# Minibinder design against an Enterococcus post-transcriptional regulator

The target was a post-transcriptional regulator from Enterococcus, or possibly one domain of it.

Target sequence: MKLVDKWYFRDSLRRKEREFNESGYKTVTQEALWNYCVDYLWPRQKATTRRQQKRVLALVTPHAFFDYQQLKAQTKQTTLADMGDLSDLF

The site comprised a loop around Y25 and T27, a helical face running from F66 toward K76, and a tail mixing acidic and hydrophobic residues. The binder, a 70-residue minibinder, met it with two helices.

Starting binder sequence: SSEKIERRIRRLRAARKELITEYLILAEYFRAERGEMSEEKREFYREILGRYREAIAELKRLIEALRAMQ

Here is the predicted structure of the unmutated complex.
């Protein structure tokens, strides 16, 4: 997704961020919500048009968002192990 | 080479920043919701948050070690 596409969703992202913050989740930023949409939500919902994507974003709940963050954390472990390997530098 | 080391440092810094962001989100959620979680789910969060803290600290050590080589 290009910066122009992210700009198109700016108001939708700001409103959803405020909704999360008002529910007590102040660490959830527009960037985190954007990444959730691009990496998981829109592909899973087969939302391919901007209109569909806005509609799906408007319906995001904290429950759904945090279920994904939990899943993402569970699958990240193998990537973390690889980051410590410096053998290619020596 | 110095250029190869610099690329690695930038990659590690970006990864560390991402982990910190993810950690803060999950930690806030855990603090807010732990009273409603099963003991199994609380143990899961304690373990995963611990692993985040360890990875964040390890990435800092790697970055500093690489900077010292320059």
């Amino acid at each position: 997704m290009k910066l122009v596409d992210k700009w198109y969703f700016r108001d939708s992202l700001r409103r959803k961020e405020r909704e999360f913050n008002e529910s007590g989740y102040k660490t959830v930023t527009q960037e985190a919500l954007w990444n959730y949409c691009v990496d998981y939500l829109w592909p899973r919902q087969k939302a391919t048009t901007r209109r569909q994507q806005k509609r799906v974003l408007a319906l995001v709940t904290p429950h759904a968002f945090f279920d994904y963050q939990q899943l993402k954390a569970q699958t990240k472990q193998t990537t973390l192990a690889d980051m410590g390997d410096l053998s290619d530098l020596f | 080479s110095s250029e190869k080391i610099e690329r690695r440092i930038r990659r590690l810094r970006a990864a560390r920043k991402e982990l910190i962001t993810e950690y803060l989100i999950l930690a806030e959620y855990f603090r807010a919701e732990r009273g409603e979680m099963s003991e199994e789910k609380r143990e899961f969060y304690r373990e995963i948050l611990g692993r985040y803290r360890e990875a964040i600290a390890e990435l800092k050590r790697l970055i500093e070690a690489l900077r010292a080589m320059q």

All structures and binding outcomes described here were computed, and none came from an assay. A script chose the replacements, and each variant was built on and compared with the template, meaning the best design so far. Residues below belong to the binder unless assigned to the target.

## 1. L24H and E28K

On helix 1, L24 grazed target T27, while E28 hydrogen-bonded to target T27 and the backbone of target K26 and T27. For this variant, predicted binding deteriorated sharply. No reliable pose emerged. Lysine probably could not replace glutamate as a hydrogen-bond acceptor, though L24H may have contributed.

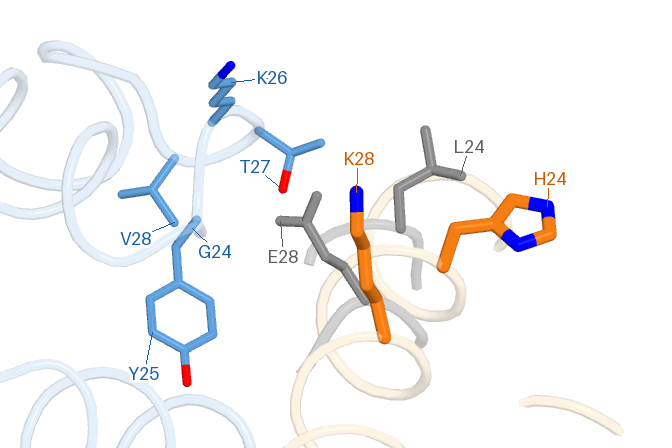
E28K and L24H beside target G24 to V28, with old side chains gray, new ones orange and target residues blue. In every panel, a dashed line is a polar contact in that particular model; the text counts only contacts that most of the models share.

## 2. R51H and L62K

On helix 2, R51 brushed target Q77 and L62 rested on target L86. The predicted change in binding was a decrease. H51 lay against target Q77, and K62 hydrogen-bonded to the backbone of target G84. Trading a hydrophobic contact for a polar one may have been costly.

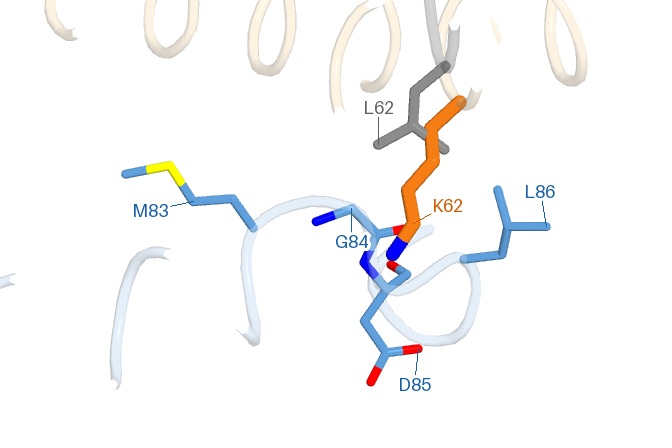
L62K with target M83, G84, D85 and L86.

## 3. E28S, F44T, I48A and L62M

E28 held the target loop, F44 touched target Q70 and Q74, I48 met target A73, and L62 met target L86. Together, these replacements were a large setback for modelled binding. T44, A48 and M62 found contacts, but S28 had no stable partner, and Y45 lost its hydrogen bond to target Q70. Serine was probably too short to reach the loop, although its effect was not isolated.

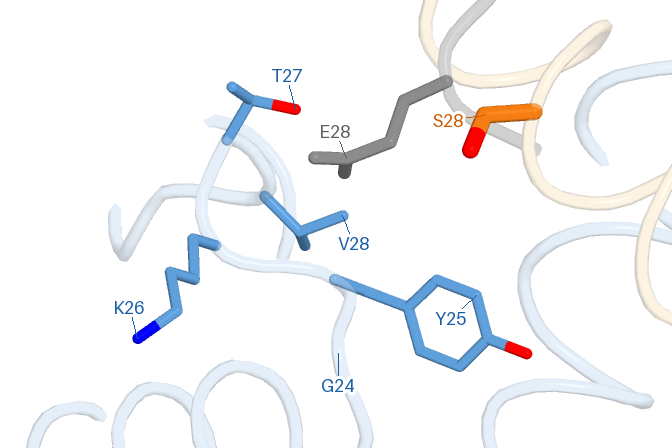
E28S beside target G24 to V28.

## 4. E28L and L66F

E28 hydrogen-bonded to the target loop, and L66, late in helix 2, leaned on target L86. The variant was predicted to bind far worse. It could not be placed confidently on the target. Leucine's lack of hydrogen-bonding groups was a plausible cause, as was the added bulk at position 66.

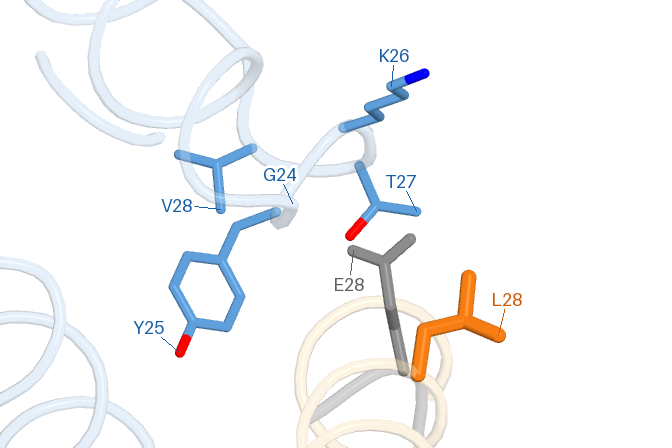
E28L beside target G24 to V28.

## 5. L24S and Y29L

L24 made slight contact with target T27, while the ring of Y29 lay against target Y25 and F66. Computed affinity declined steeply. With no dependable pose to inspect, the loss of aromatic packing at position 29 was only a possible explanation.

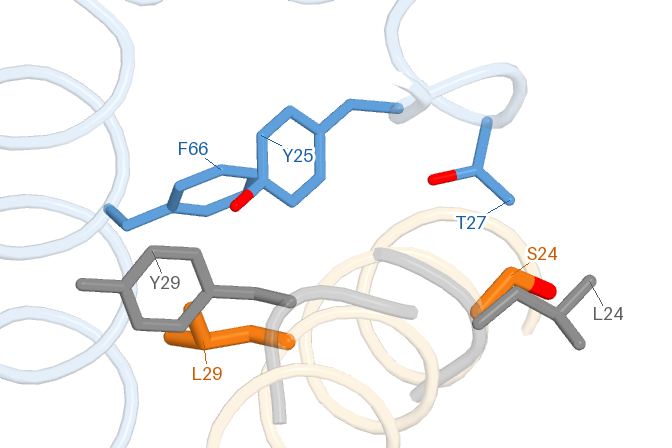
Y29L and L24S with target Y25, T27 and F66.

## 6. E22D and F44L

E22, on helix 1, formed salt bridges with target K72 and K76, and F44, on helix 2, covered target Q70 and Q74. Predicted binding improved, and this variant became the template. D22 kept only the bridge to target K72, while L44 kept both neighbors. Smaller side chains of similar character apparently sufficed, but the contacts did not explain the gain.

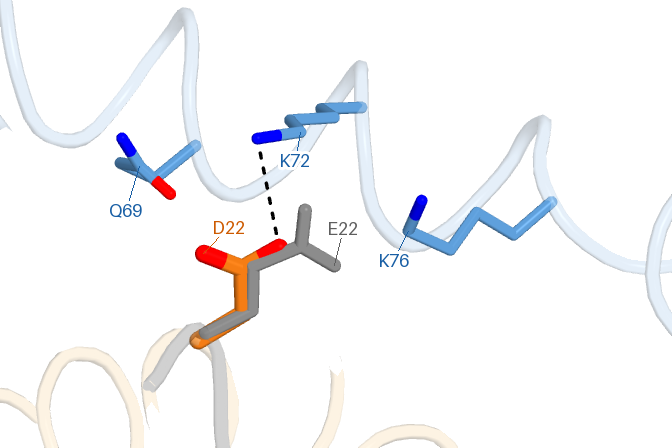
E22D with target Q69, K72 and K76.

## 7. Y45R and L59T

On helix 2, Y45 packed against and hydrogen-bonded to target Q70, and L59 touched target M83. The computed effect was a decrease in binding. Neither new residue held a steady contact, suggesting that the helix had lost support at both the target's helical face and its tail.

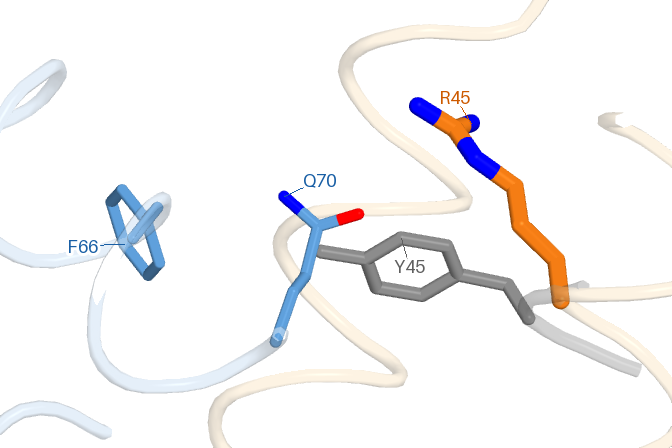
Y45R with target F66 and Q70.

## 8. R8G, I25M, E33Q and A55G

R8 engaged target D85, D88 and L89, and I25 sat on target T27 and F66. E33 hydrogen-bonded to target Y25, and A55 touched target L80. Introduced together, the replacements improved predicted binding and were carried forward.

M25 kept isoleucine's partners and also reached target V28, A32 and F65. Q33 retained its hydrogen bond, both glycines made little contact, and R11 took over the salt bridge to target D88. Methionine's longer, flexible chain probably filled the largely hydrophobic patch better, though no variant tested it alone.

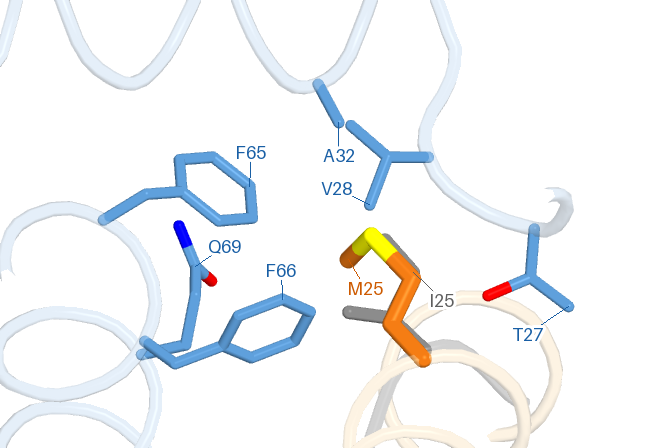
I25M with target T27, V28, A32, F65, F66 and Q69.

## 9. Y45V and I48V

Y45 lay against target Q70 and hydrogen-bonded to it, and I48 rested on target A73. This variant was expected to bind much worse. V45 scarcely reached target Q70, V48 met target Q74 instead, and R51 lost a hydrogen bond to the backbone of target A73. The valines were probably too small to maintain this face.

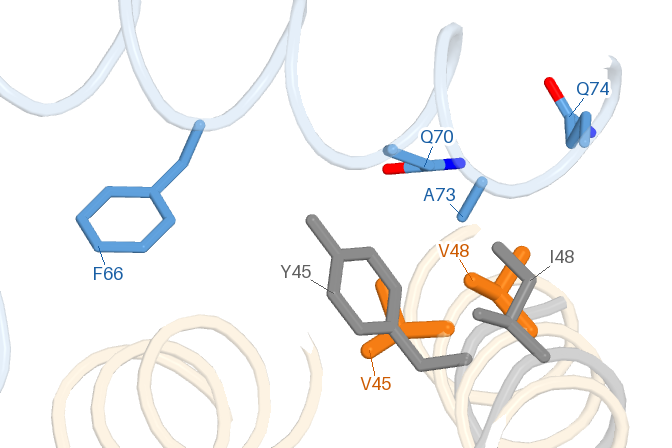
I48V and Y45V with target F66, Q70, A73 and Q74.

## 10. E28Q and Y52F

E28 gripped the target loop, while Y52, on helix 2, contacted target A73, K76 and T78. Predicted affinity held about steady, and the template was kept. Q28 preserved the loop hydrogen bonds and added one to the backbone of target G24, while F52 kept the same neighbors. This suggested that neither the charge at 28 nor the hydroxyl at 52 was essential.

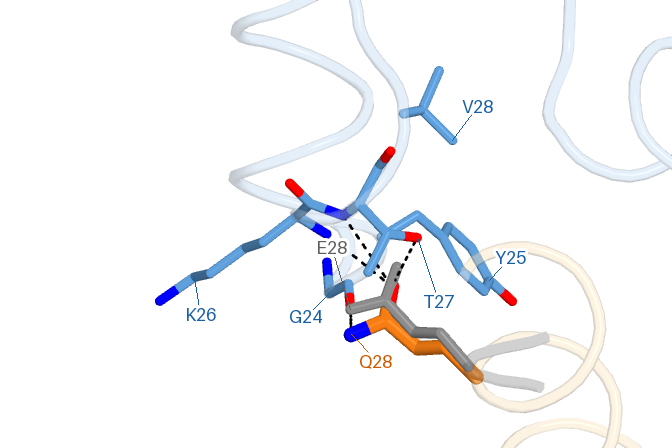
E28Q beside target G24 to V28.

## 11. E18P and E28K

On helix 1, E18 formed a salt bridge with target K76, and E28 bonded to the target loop. Modelled binding deteriorated. P18 had no lasting contact, and K28 only skimmed the loop. Either loss could have mattered, and proline may also have strained the helix.

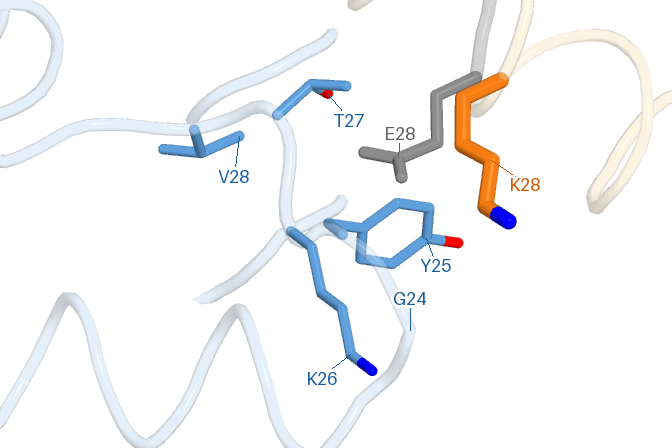
E28K beside target G24 to V28.

## 12. R11K and E58Q

R11, on helix 1, paired with target D88, and E58, on helix 2, hydrogen-bonded to the backbone of target L80. Essentially no change in binding was predicted, so the template stayed. Q58 kept its bond, while K11 lost the salt bridge and just brushed target D85. That bridge apparently contributed little.

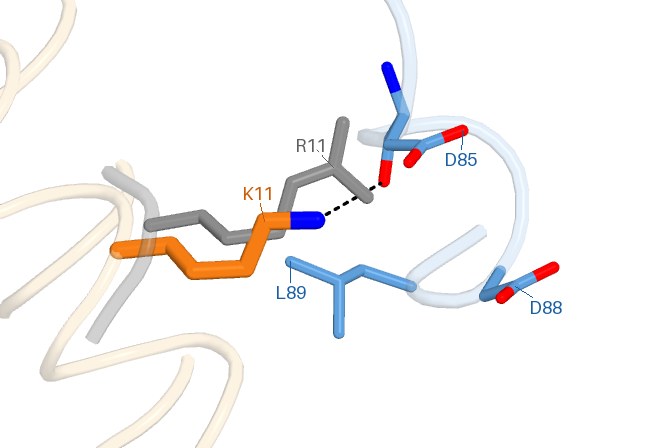
R11K with target D85, D88 and L89.

## 13. L12S and A15K

Neither L12 nor A15, both on helix 1, touched the target consistently in the template. The pair was an improvement for predicted binding and entered the template. S12 grazed target L80, and K15 hydrogen-bonded to the backbone of target Q77. Nearby, K4 engaged target D85 and D88, and R11 gained a bridge to target D82. Lysine's reach and these rearranged charge pairs may have helped, but the two replacements were not separated.

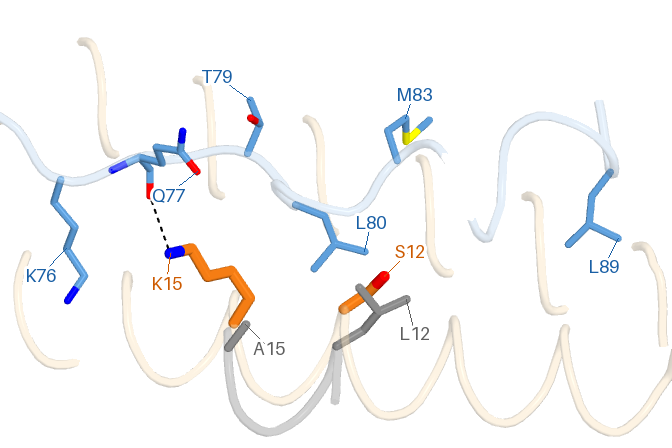
A15K and L12S with target K76, Q77, T79, L80, M83 and L89.

## 14. E18H and E28Q

E18 paired with target K76, and E28 bonded to target K26 and T27. The variant was predicted to bind about as well and was not adopted. H18 lost steady contact, while Q28 again preserved the loop bonds and reached target G24. The bridge at position 18 seemed dispensable, unless gains elsewhere masked its loss.

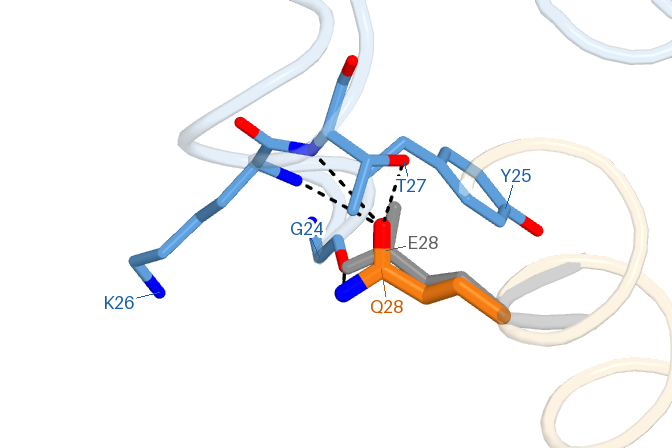
E28Q beside target G24 to T27.

## 15. L19I and E28M

L19, on helix 1, nestled against target K76 and T78, and E28 hydrogen-bonded to the target loop. Computed affinity declined. I19 retained both partners, whereas M28 touched target Y25 and T27 without hydrogen bonds. The missing polar tip at 28 was the likelier cause.

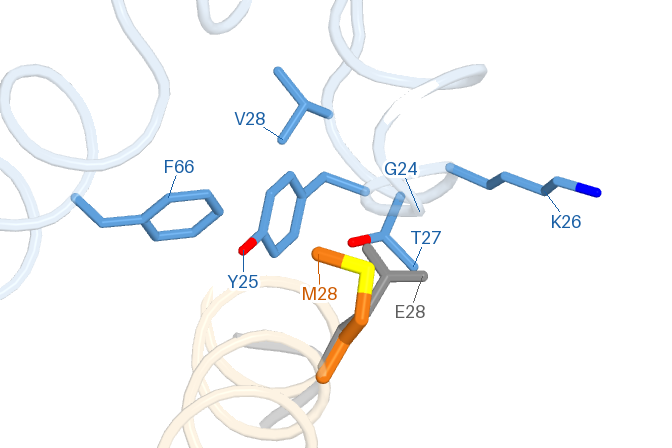
E28M with target G24 to V28 and F66.

## 16. L19Q and K41E

L19 lay against target K76 and T78, and K41, on helix 2, formed a salt bridge with target D67. Predicted binding deteriorated greatly. Q19 hardly touched target K76, E41 had no stable partner, and K15 and E18 lost their bonds to target Q77 and K76. Lost hydrophobic packing and repulsion from target D67 were both plausible causes.

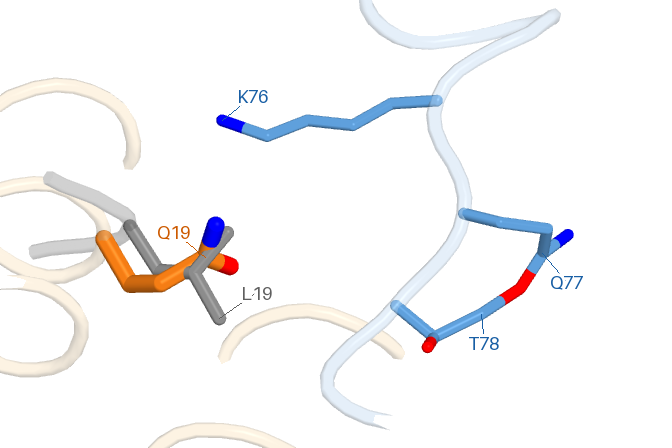
L19Q with target K76, Q77 and T78.

## 17. R11N and L24K

R11 formed salt bridges with target D82 and D85, and L24 grazed target T27. The computed change in binding was negligible, leaving the template in place. N11 made no steady contact, and K24 settled against target T27. Once more, the bridges from position 11 appeared expendable.

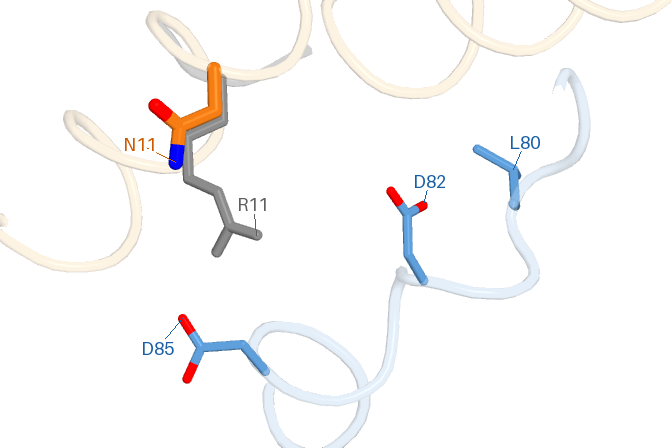
R11N with target L80, D82 and D85.

## 18. E58K and L62F

In this template, E58 brushed target T79 and L62 rested on target F90. These replacements were a setback for predicted binding. The pose shifted, with K58 bonding to the backbone of target M83 and F62 contacting target L86 and F90. K4 lost its hold on target D85, D88 and L89, so the new contacts may have come at the expense of the wider fit.

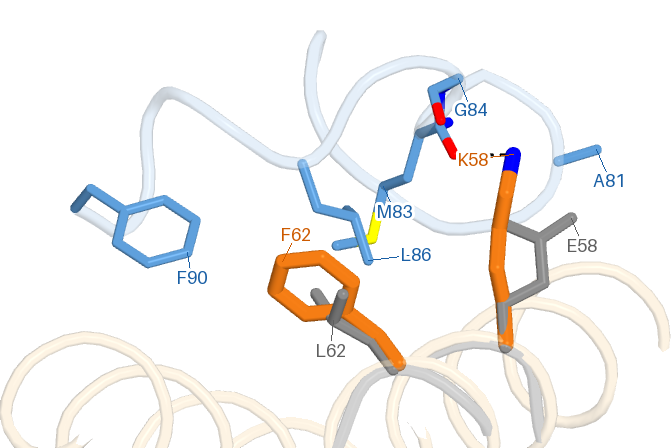
L62F and E58K with target M83, G84, L86 and F90, the old binder overlaid on the new pose.

## 19. E28F and Y52F

E28 bonded to the target loop, and Y52 sat against target A73, K76 and T78. The variant was predicted to bind worse. F52 kept its partners, but F28 merely lay against target T27. Because Y52F had been tolerated alongside E28Q, the lost hydrogen bonds at 28 were the probable cause.

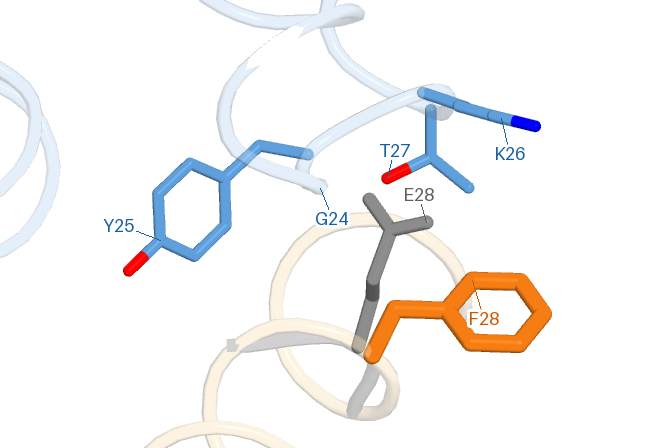
E28F beside target G24 to T27.

## The resulting design and the target's preferences

The best design was variant 13, which carried R8G, L12S, A15K, E22D, I25M, E33Q, F44L and A55G. It was predicted to bind far better than the starting binder, with a confidently modelled interface.

Final binder sequence: SSEKIERGIRRSRAKRKELITDYLMLAEYFRAQRGEMSEEKRELYREILGRYREGIAELKRLIEALRAMQ

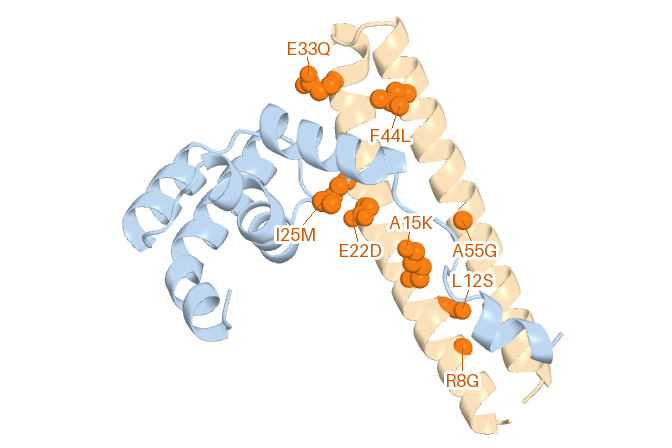
The whole final complex, with the target pale blue, the binder pale orange and side chains differing from the start as orange spheres.

The predictions most clearly favored glutamate or glutamine at position 28, long enough to accept hydrogen bonds from the target loop at K26 and T27. Every variant with lysine, serine or a hydrophobic residue there fared worse, although each also carried other replacements. Beside it, they favored a flexible hydrophobic M25 reaching target V28, A32, F65 and F66, and an aromatic Y29 against target Y25 and F66.

Along the target's helical face and the loop after it, the favored pattern was aliphatic residues at 19, 44 and 48, tyrosine at 45 and an aromatic ring at 52. It also included D22 near the target's lysines, K41 opposite target D67, and K15 and R51 bonding to the target backbone. Leucines at 62 and 66 met the hydrophobic end of the target's tail.

Positions 11, 18 and 24 tolerated some replacements. The predictions disfavored variants that shrank 45 and 48 together, put proline at 18, made 19 polar while reversing the charge at 41, or added charge or bulk at 62.